Minibinder design against a Verrucomicrobiae DUF4625 domain-containing protein

Target sequence: MKKFLPLIALVATLNAGERPALYPFDVTLGGTKAEMKAGNELFAEVSKPVAADAVLSIEKQVPMLIINAFPCGDDGSIEEDQPAAVIFAQNVKEVKLDATMDKNKLKPGSYLANVVADDKTSRIVFVVAAPDTKPAVDFSKVLGFLKKKTQGDK

Starting binder: SQKAEIRLLIKAVKDPKLFKQLERAFGGMSRKRLRRLIRMFIRIAKEEGVDSSELEKLLRRVR

Predicted starting complex, target first:
């Protein structure tokens, strides 16, 4: 097996001109389009904090939209002991973040989410802000955690 | 409502085409975390009076 294929690199071995495997379609959250930053092939970043009821939208209506969000710890780790927020919606191109299956709202904090539409998944990272707050948006620790996890899975 | 969402999830578990979308959504999760998530879904199904047997089968498949 070629050494260029850690889990992420295996997914990212694409033809020139194709979108990154982890962000094949655009996601807009709270009016901000998530963007893949230079040096980060692991997720698209939402550069502004959002409200817990922010609207997530994609480019087109799809038969099923699935969002699976994981809380991130202060060290950038994915929190295994926190419930994942899961949203299912039918025949939509947008959904509110508070449309979770258990009807709980996302607490203030950082999240990594898989957004699944048709046969594609876009991975985004975002910050939920408490009302009247402007938390810093810095995903370097999440990126570091995921890079270490990918290397450790060799 | 939670009832409508849990029914949609169960439909997706049973339909091979929709199940691929679930795999895309959850496929990066550890087995421990995925099992915890499925147990939460089973609890919601029981609270809403929805048959949870397909979710219980799914929980066993993750082992």

All structures and outcomes here are computed, and none has been checked by experiment.

1. F41Q replaces a phenylalanine on the binder's third helix that rests against the target's Val86 and Met101. The variant scores far below the starting design, which remains the working design. Its placement on the target is uncertain. A polar amide is probably a poor substitute for an aromatic ring between these greasy side chains.

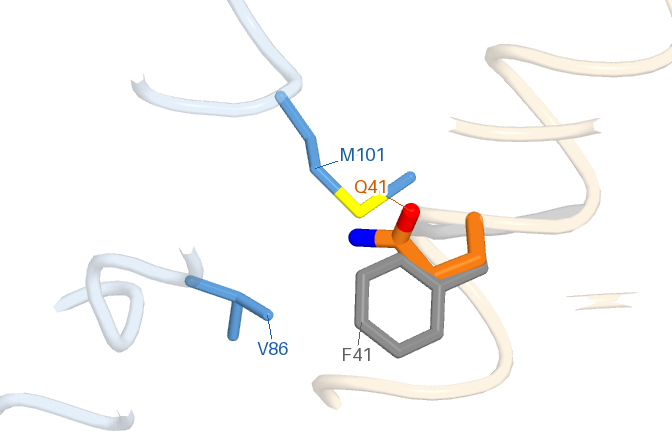
F41Q laid onto the earlier design's pose by the target's Val86 and Met101, with the old side chain gray, the new one orange and target residues blue. In every panel, a dashed line is a polar contact in that particular model; some don't hold up in repeat predictions, and the text doesn't count them.

2. Q2D+E5S+F26Q alters the first two helices. Binder Gln2 hydrogen-bonds to the target backbone at Met101 and Asp102 and touches Lys103, Glu5 lies against target Met101, and Phe26 meets target Asn68 and Val86. The combination is predicted to be very harmful, and no dependable complex emerges. Losing the ring or putting an acid near target Asp102 could each be responsible.

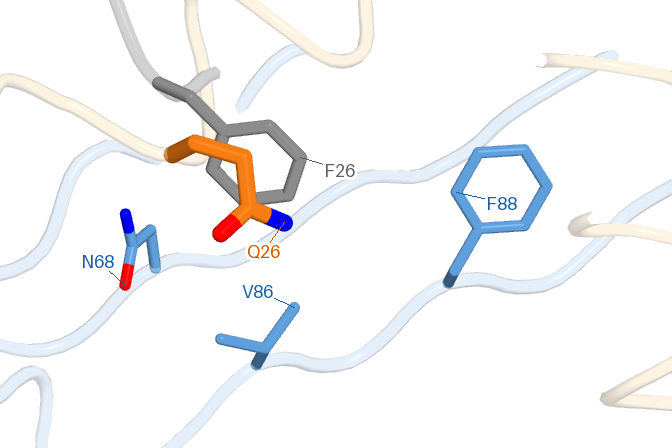
F26Q with the target's Asn68, Val86 and Phe88.

3. L9N+Q21M+R33E touches all three helices. Binder Leu9 sits on target Phe88 and Met101, Gln21 on target Met64, Val116 and Asp118, and Arg33 on target Phe70 and Glu80. This variant falls far below the working design, with its docking unresolved. Asparagine on a hydrophobic patch and glutamate beside target Glu80 are both plausible liabilities.

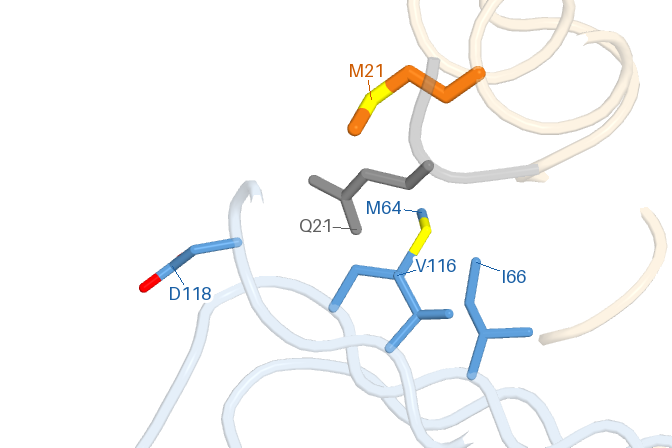
Q21M laid onto the earlier design's pose, near target Met64, Ile66, Val116 and Asp118.

4. S30F changes a binder loop serine that only grazes the target's Glu80. On its own, the swap is predicted to be strongly harmful, and the binder has no reliable position. So faint a contact does not explain the loss, though a bulky ring may crowd the site or disturb the loop.

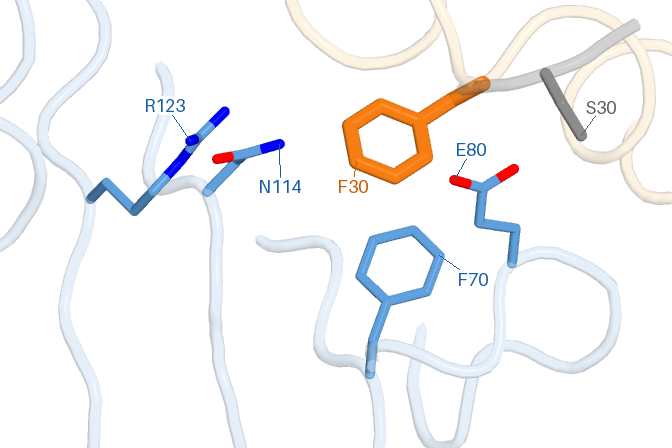
S30F with target Phe70, Glu80, Asn114 and Arg123.

5. Q21P+I44M replaces binder Gln21, which lies against target Met64, Val116 and Asp118, and binder Ile44, which touches target Asp102. The pair scores far below the working design and leaves the binding mode unclear. Proline lacks the backbone NH that a helix needs, making it the likelier culprit, although neither swap is tried alone.

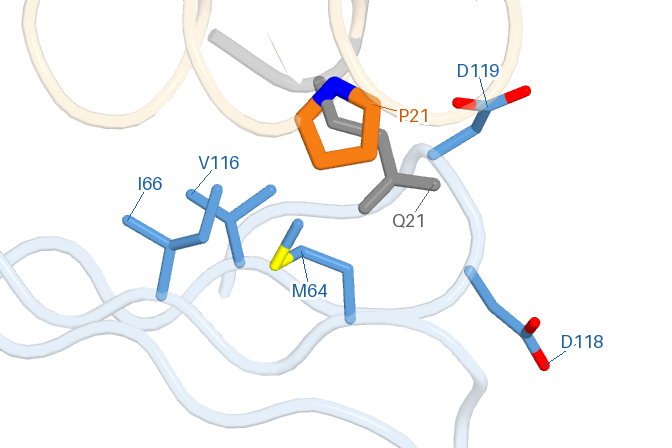
Q21P among target Met64, Ile66, Val116, Asp118 and Asp119.

6. L8V+L18I+R24K makes three conservative swaps. Binder Leu8 contacts target Met64, Phe88 and Gln90, and Leu18 also contacts that methionine. Binder Arg24 lies along target Val116 and Asp119, hydrogen-bonding to the latter's backbone. The set is predicted to be very harmful, with no trustworthy placement. Valine and isoleucine branch close to the backbone, so they may suit these helices and reach the target less well than leucine.

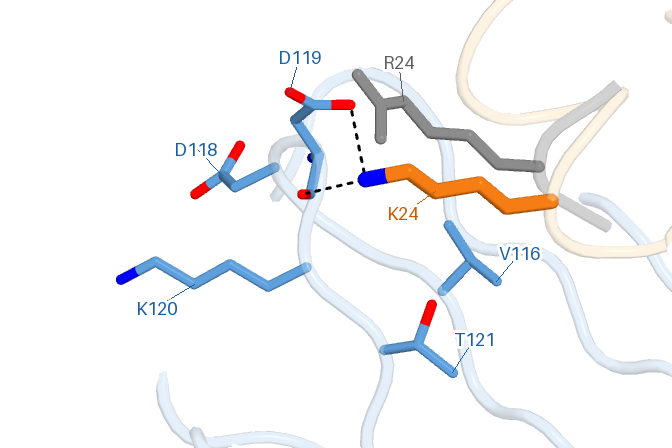
R24K beside target Val116, Asp118, Asp119, Lys120 and Thr121.

7. S1N+F41Y+I44M changes binder Ser1, which brushes target Lys103, along with Phe41, on target Val86 and Met101, and Ile44, by target Asp102. The result scores far below the working design, and its arrangement on the target is in doubt. Tyrosine's hydroxyl may be unwelcome in this nonpolar spot, as glutamine's amide seems to be, but the other swaps could contribute.

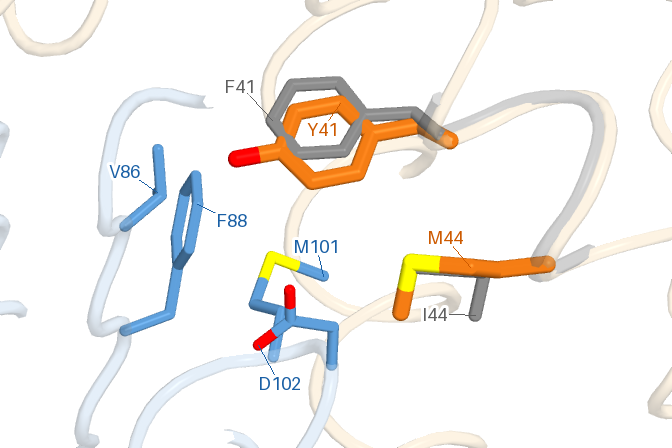
F41Y and I44M laid onto the earlier design's pose, with target Val86, Phe88, Met101 and Asp102.

8. E5Y+S30K replaces binder Glu5, next to target Met101, and binder Ser30, at the fringe of target Glu80. The variant scores below the working design and yields no convincing complex. A lysine near an acid might look attractive, but any benefit is insufficient here. Either new side chain could be too large for its site.

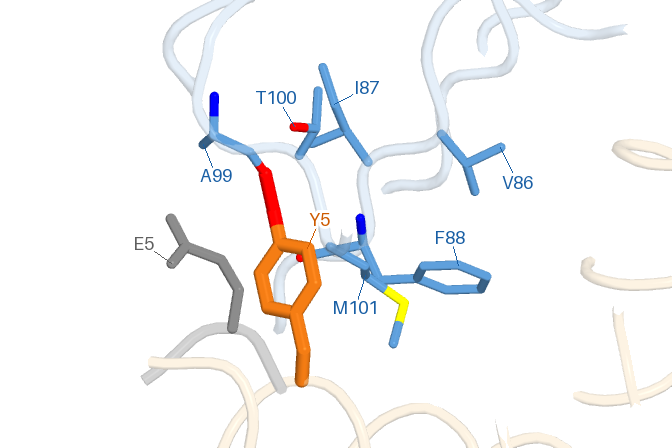
E5Y near target Val86, Ile87, Phe88, Ala99, Thr100 and Met101.

9. L8P swaps out the first-helix leucine that lies against the target's Met64, Phe88 and Gln90. The prediction is that this is highly harmful, and the binder cannot be placed with confidence. Proline probably both distorts the helix and withdraws a hydrophobic side chain from the interface.

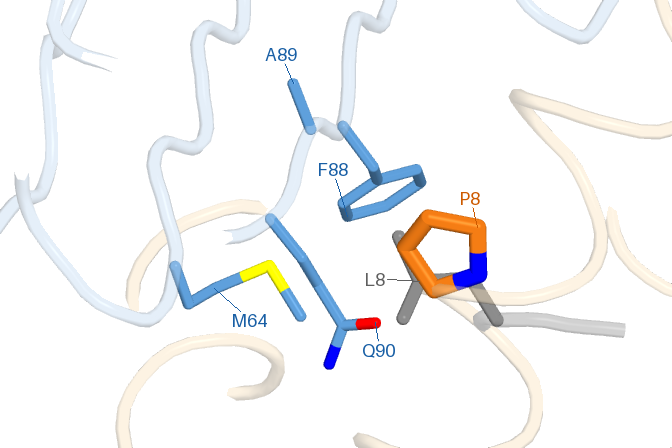
L8P with target Met64, Phe88, Ala89 and Gln90.

10. K32L+R33K+L37W falls on the third helix. Binder Lys32 skims target Glu80, Arg33 contacts target Phe70 and Glu80, and Leu37 rests on target Val86. Together the swaps are predicted to be harmful, and the docked geometry is uncertain. Tryptophan may be too big for the space over the valine, though its effect cannot be separated from the others.

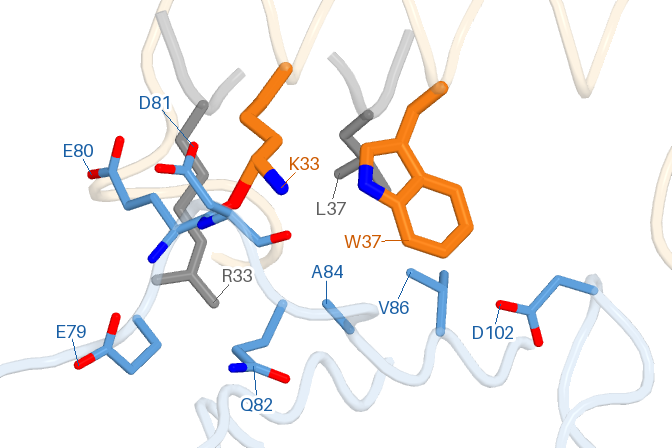
R33K and L37W by target Glu80, Asp81, Gln82, Val86 and Asp102.

11. R24M replaces the second-helix arginine that touches the target's Val116 and Asp119 and hydrogen-bonds to the Asp119 backbone. This variant scores above the starting design and becomes the working design. Binder Met24 gives up the hydrogen bond, keeps both neighbors and also reaches target Lys120. A long, uncharged side chain probably suits the valine and the lysine's hydrocarbon stem, and it brings no positive charge near that lysine.

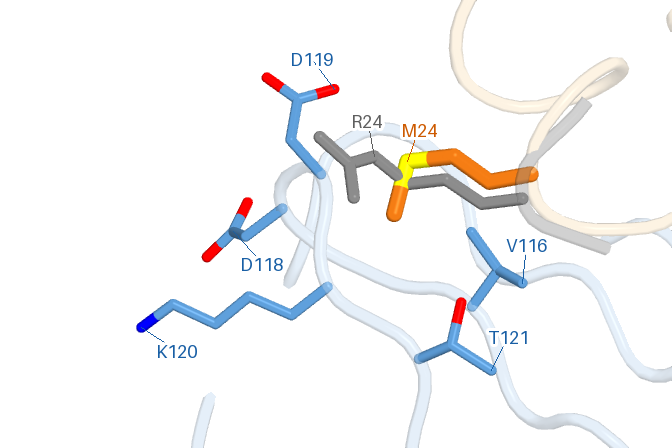
R24M with target Val116, Asp118, Asp119, Lys120 and Thr121.

12. Q21F+L22F+R33F introduces three phenylalanines. In the working design, binder Gln21 contacts target Met64 and Val116, Leu22 sits on target Phe88, and Arg33 has only glancing contact with target Phe70 and Glu80. The variant scores far lower and has no well-defined position on the target. Adjacent rings on the second helix may overfill the interface.

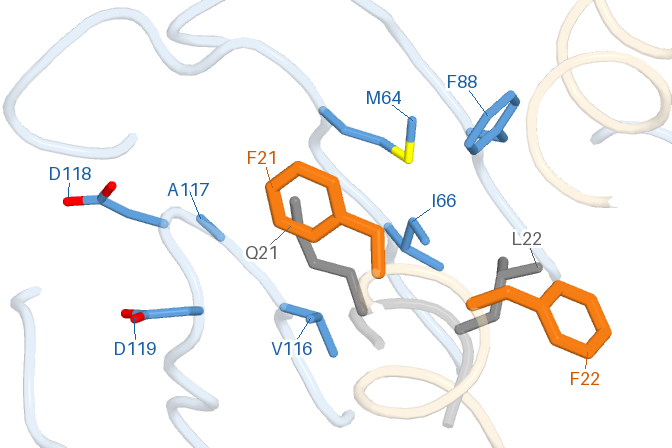
Q21F and L22F near target Met64, Ile66, Phe88, Val116 and Asp118.

13. Q21M+M24R changes binder Gln21, on target Met64 and Val116, and returns Met24, on target Val116, Asp119 and Lys120, to arginine. The pair is predicted to be very harmful. Binder Met21 adds target Ile66, while Arg24 regains its backbone hydrogen bond but loses target Lys120. Binder Phe26 also parts from target Phe88. Undoing a helpful swap probably explains some of the drop, and the extra hydrophobic contact at position 21 does not make up for it.

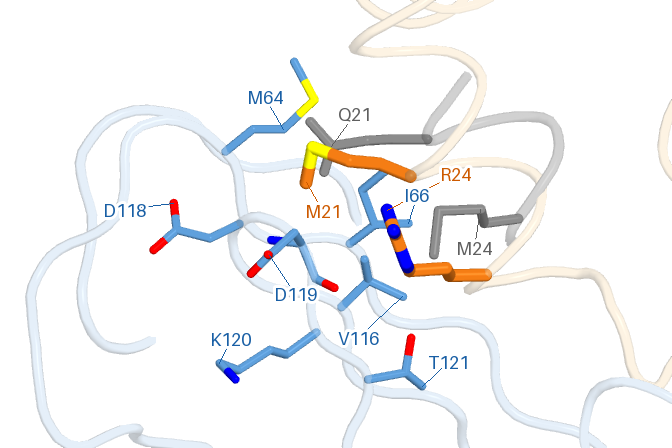
Q21M and M24R with target Met64, Ile66, Val116, Asp119 and Lys120.

14. M24Y+A25Y replaces neighbors on the second helix. Binder Met24 contacts target Val116, Asp119 and Lys120, while Ala25 nestles against target Ile66 and hydrogen-bonds through its backbone to target Asn68. The variant lands far below the working design, without a credible docked structure. With the helix so close to the target's strands, position 25 probably has little room for tyrosine, though position 24 may share the blame.

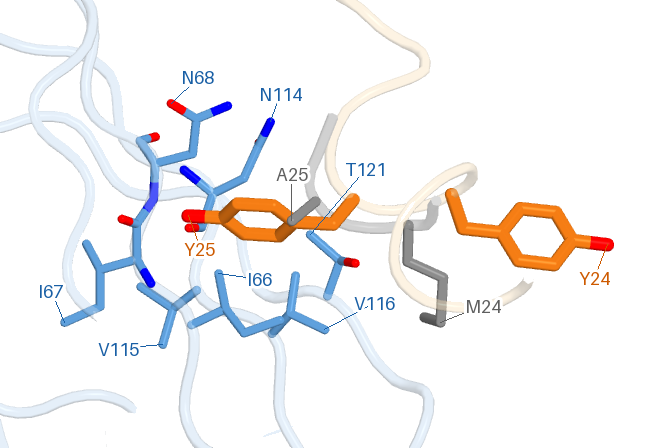
A25Y and M24Y laid onto the earlier design's pose, by target Ile66, Asn68, Asn114 and Val116.

15. Q2N+E5Q alters the start of the first helix. Binder Gln2 hydrogen-bonds to the backbone of target Met101 and touches target Lys103, and Glu5 lies against the same methionine. The swaps are predicted to be helpful, and both enter the working design. Binder Asn2 keeps the hydrogen bond and now leans on target Met101. Binder Gln5 hydrogen-bonds to the target backbone at Phe88 and Ala99 and contacts Phe88 and Met101, while binder Phe41 gains target Phe88. Unlike glutamate, glutamine can donate hydrogen bonds as well as accept them, which may explain the gain, although neither swap is isolated.

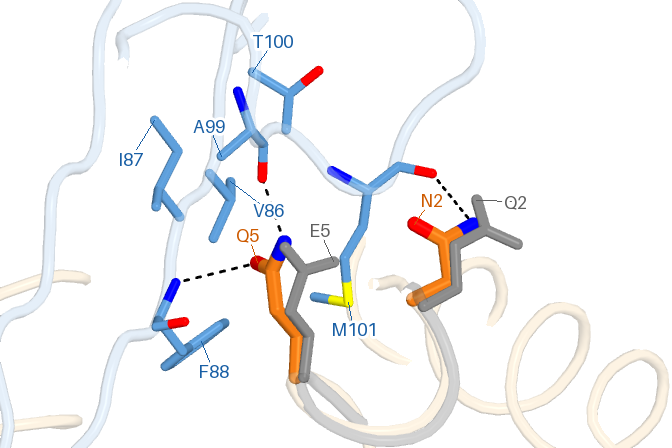
E5Q and Q2N, with the old binder laid onto the new pose, near target Phe88, Ala99, Thr100 and Met101.

16. L18M+G28H+R33G changes binder Leu18, on target Met64, the loop residue Gly28, just within reach of target Glu80, and Arg33, now against target Glu80, Asp81 and Pro83. The variant scores above the working design and takes its place. Binder Met18 stays on target Met64, His28 contacts target Phe70 and Glu80, and Gly33 only brushes target Asp81. The backbone of binder Ser30 gains a hydrogen bond to that aspartate. Removing the long arginine may let the loop settle closer while histidine adds contact, but the credit belongs to the set.

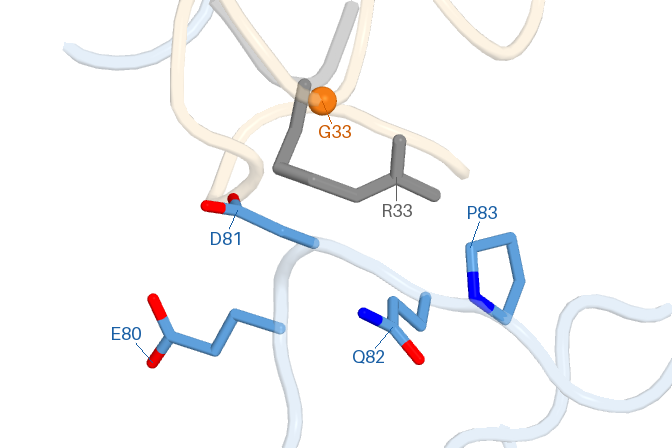
R33G beside target Glu80, Asp81, Gln82 and Pro83.

17. M18S+M24T+M29I replaces three binder methionines. Met18 touches target Met64, Met24 spans target Val116, Asp119 and Lys120, and Met29 meets target Asp81 and Pro83. This is predicted to be strongly harmful. Binder Ser18 scarcely reaches its partner, Thr24 keeps only the valine, and Ile29 only Asp81. Binder Gln21 also loses its hydrogen bonds to the target backbone at Asp118 and Asp119. New contacts from binder Ala25 to target Val116 and from binder Leu37 to target Pro83 do not compensate. The shorter side chains probably lack the necessary reach.

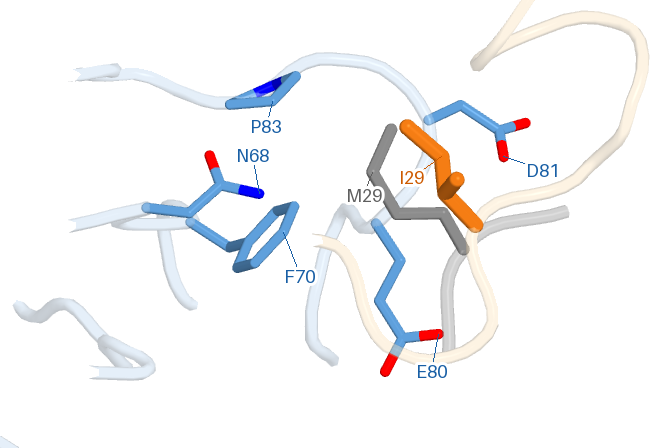
M29I with target Asn68, Phe70, Glu80, Asp81 and Pro83.

18. L9V+F26Y changes binder Leu9, on target Phe88, and binder Phe26, on target Asn68, Val86 and Phe88. The pair scores above the working design and is carried forward. Binder Val9 contacts target Met101 as well as Phe88. Binder Tyr26 keeps target Asn68 and Phe88 but trades Val86 for Phe70, and binder Met40 picks up the valine. Both swaps preserve the character of their side chains and may refine the fit, though their separate effects are unknown.

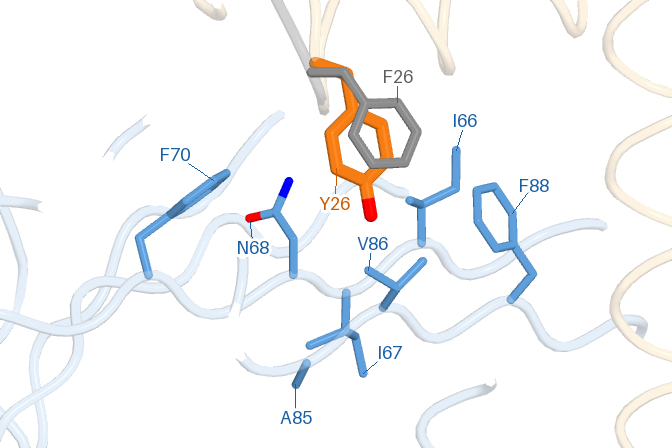
F26Y among target Ile66, Asn68, Phe70, Val86 and Phe88.

The best design overall carries Q2N+E5Q+L9V+L18M+R24M+F26Y+G28H+R33G. It scores far above the start, and its interface is predicted with confidence.

Final binder: SNKAQIRLVIKAVKDPKMFKQLEMAYGHMSRKGLRRLIRMFIRIAKEEGVDSSELEKLLRRVR

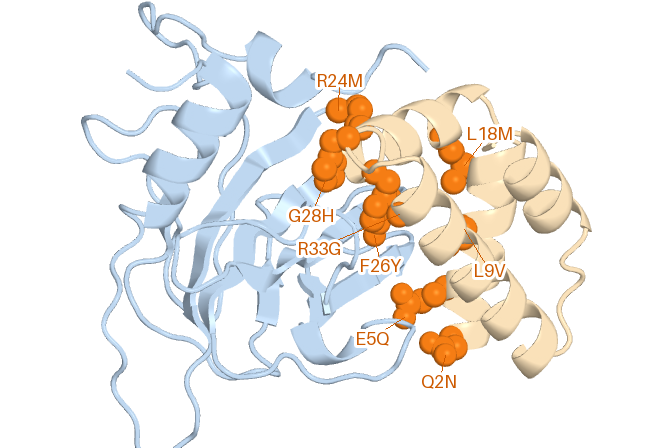
The whole final complex, with the target pale blue, the binder pale orange and side chains that differ from the start as orange spheres.

The predictions favor a binder that covers the target's Met64, Val86, Phe88 and Met101 with hydrophobic side chains. Binder Leu8, Val9, Met18, Leu22, Leu37 and Phe41 supply much of that cover, and single swaps support keeping Leu8 and Phe41. Position 24 does best with a long, uncharged methionine reaching target Val116 and Lys120. The favored design also keeps a small alanine at 25 against target Ile66 and an aromatic ring at 26 near target Phe70 and Phe88.

Around this core, the predictions favor neutral amides at binder positions 2, 5 and 21, which hydrogen-bond to the target backbone at Met101, at Phe88 and Ala99, and at Asp118 and Asp119, respectively. Near the target's Glu80 and Asp81, they favor binder His28, Met29, Ser30 and Gly33. Much of this rests on combined swaps, so the pattern is firmer than any one assignment.

The clearest things to avoid are proline at binder position 8, a polar replacement for Phe41 and a bulky ring at 30. Variants that add rings at 21, 22, 24 and 25, or shorten the methionines at 18, 24 and 29, are also predicted to fare poorly.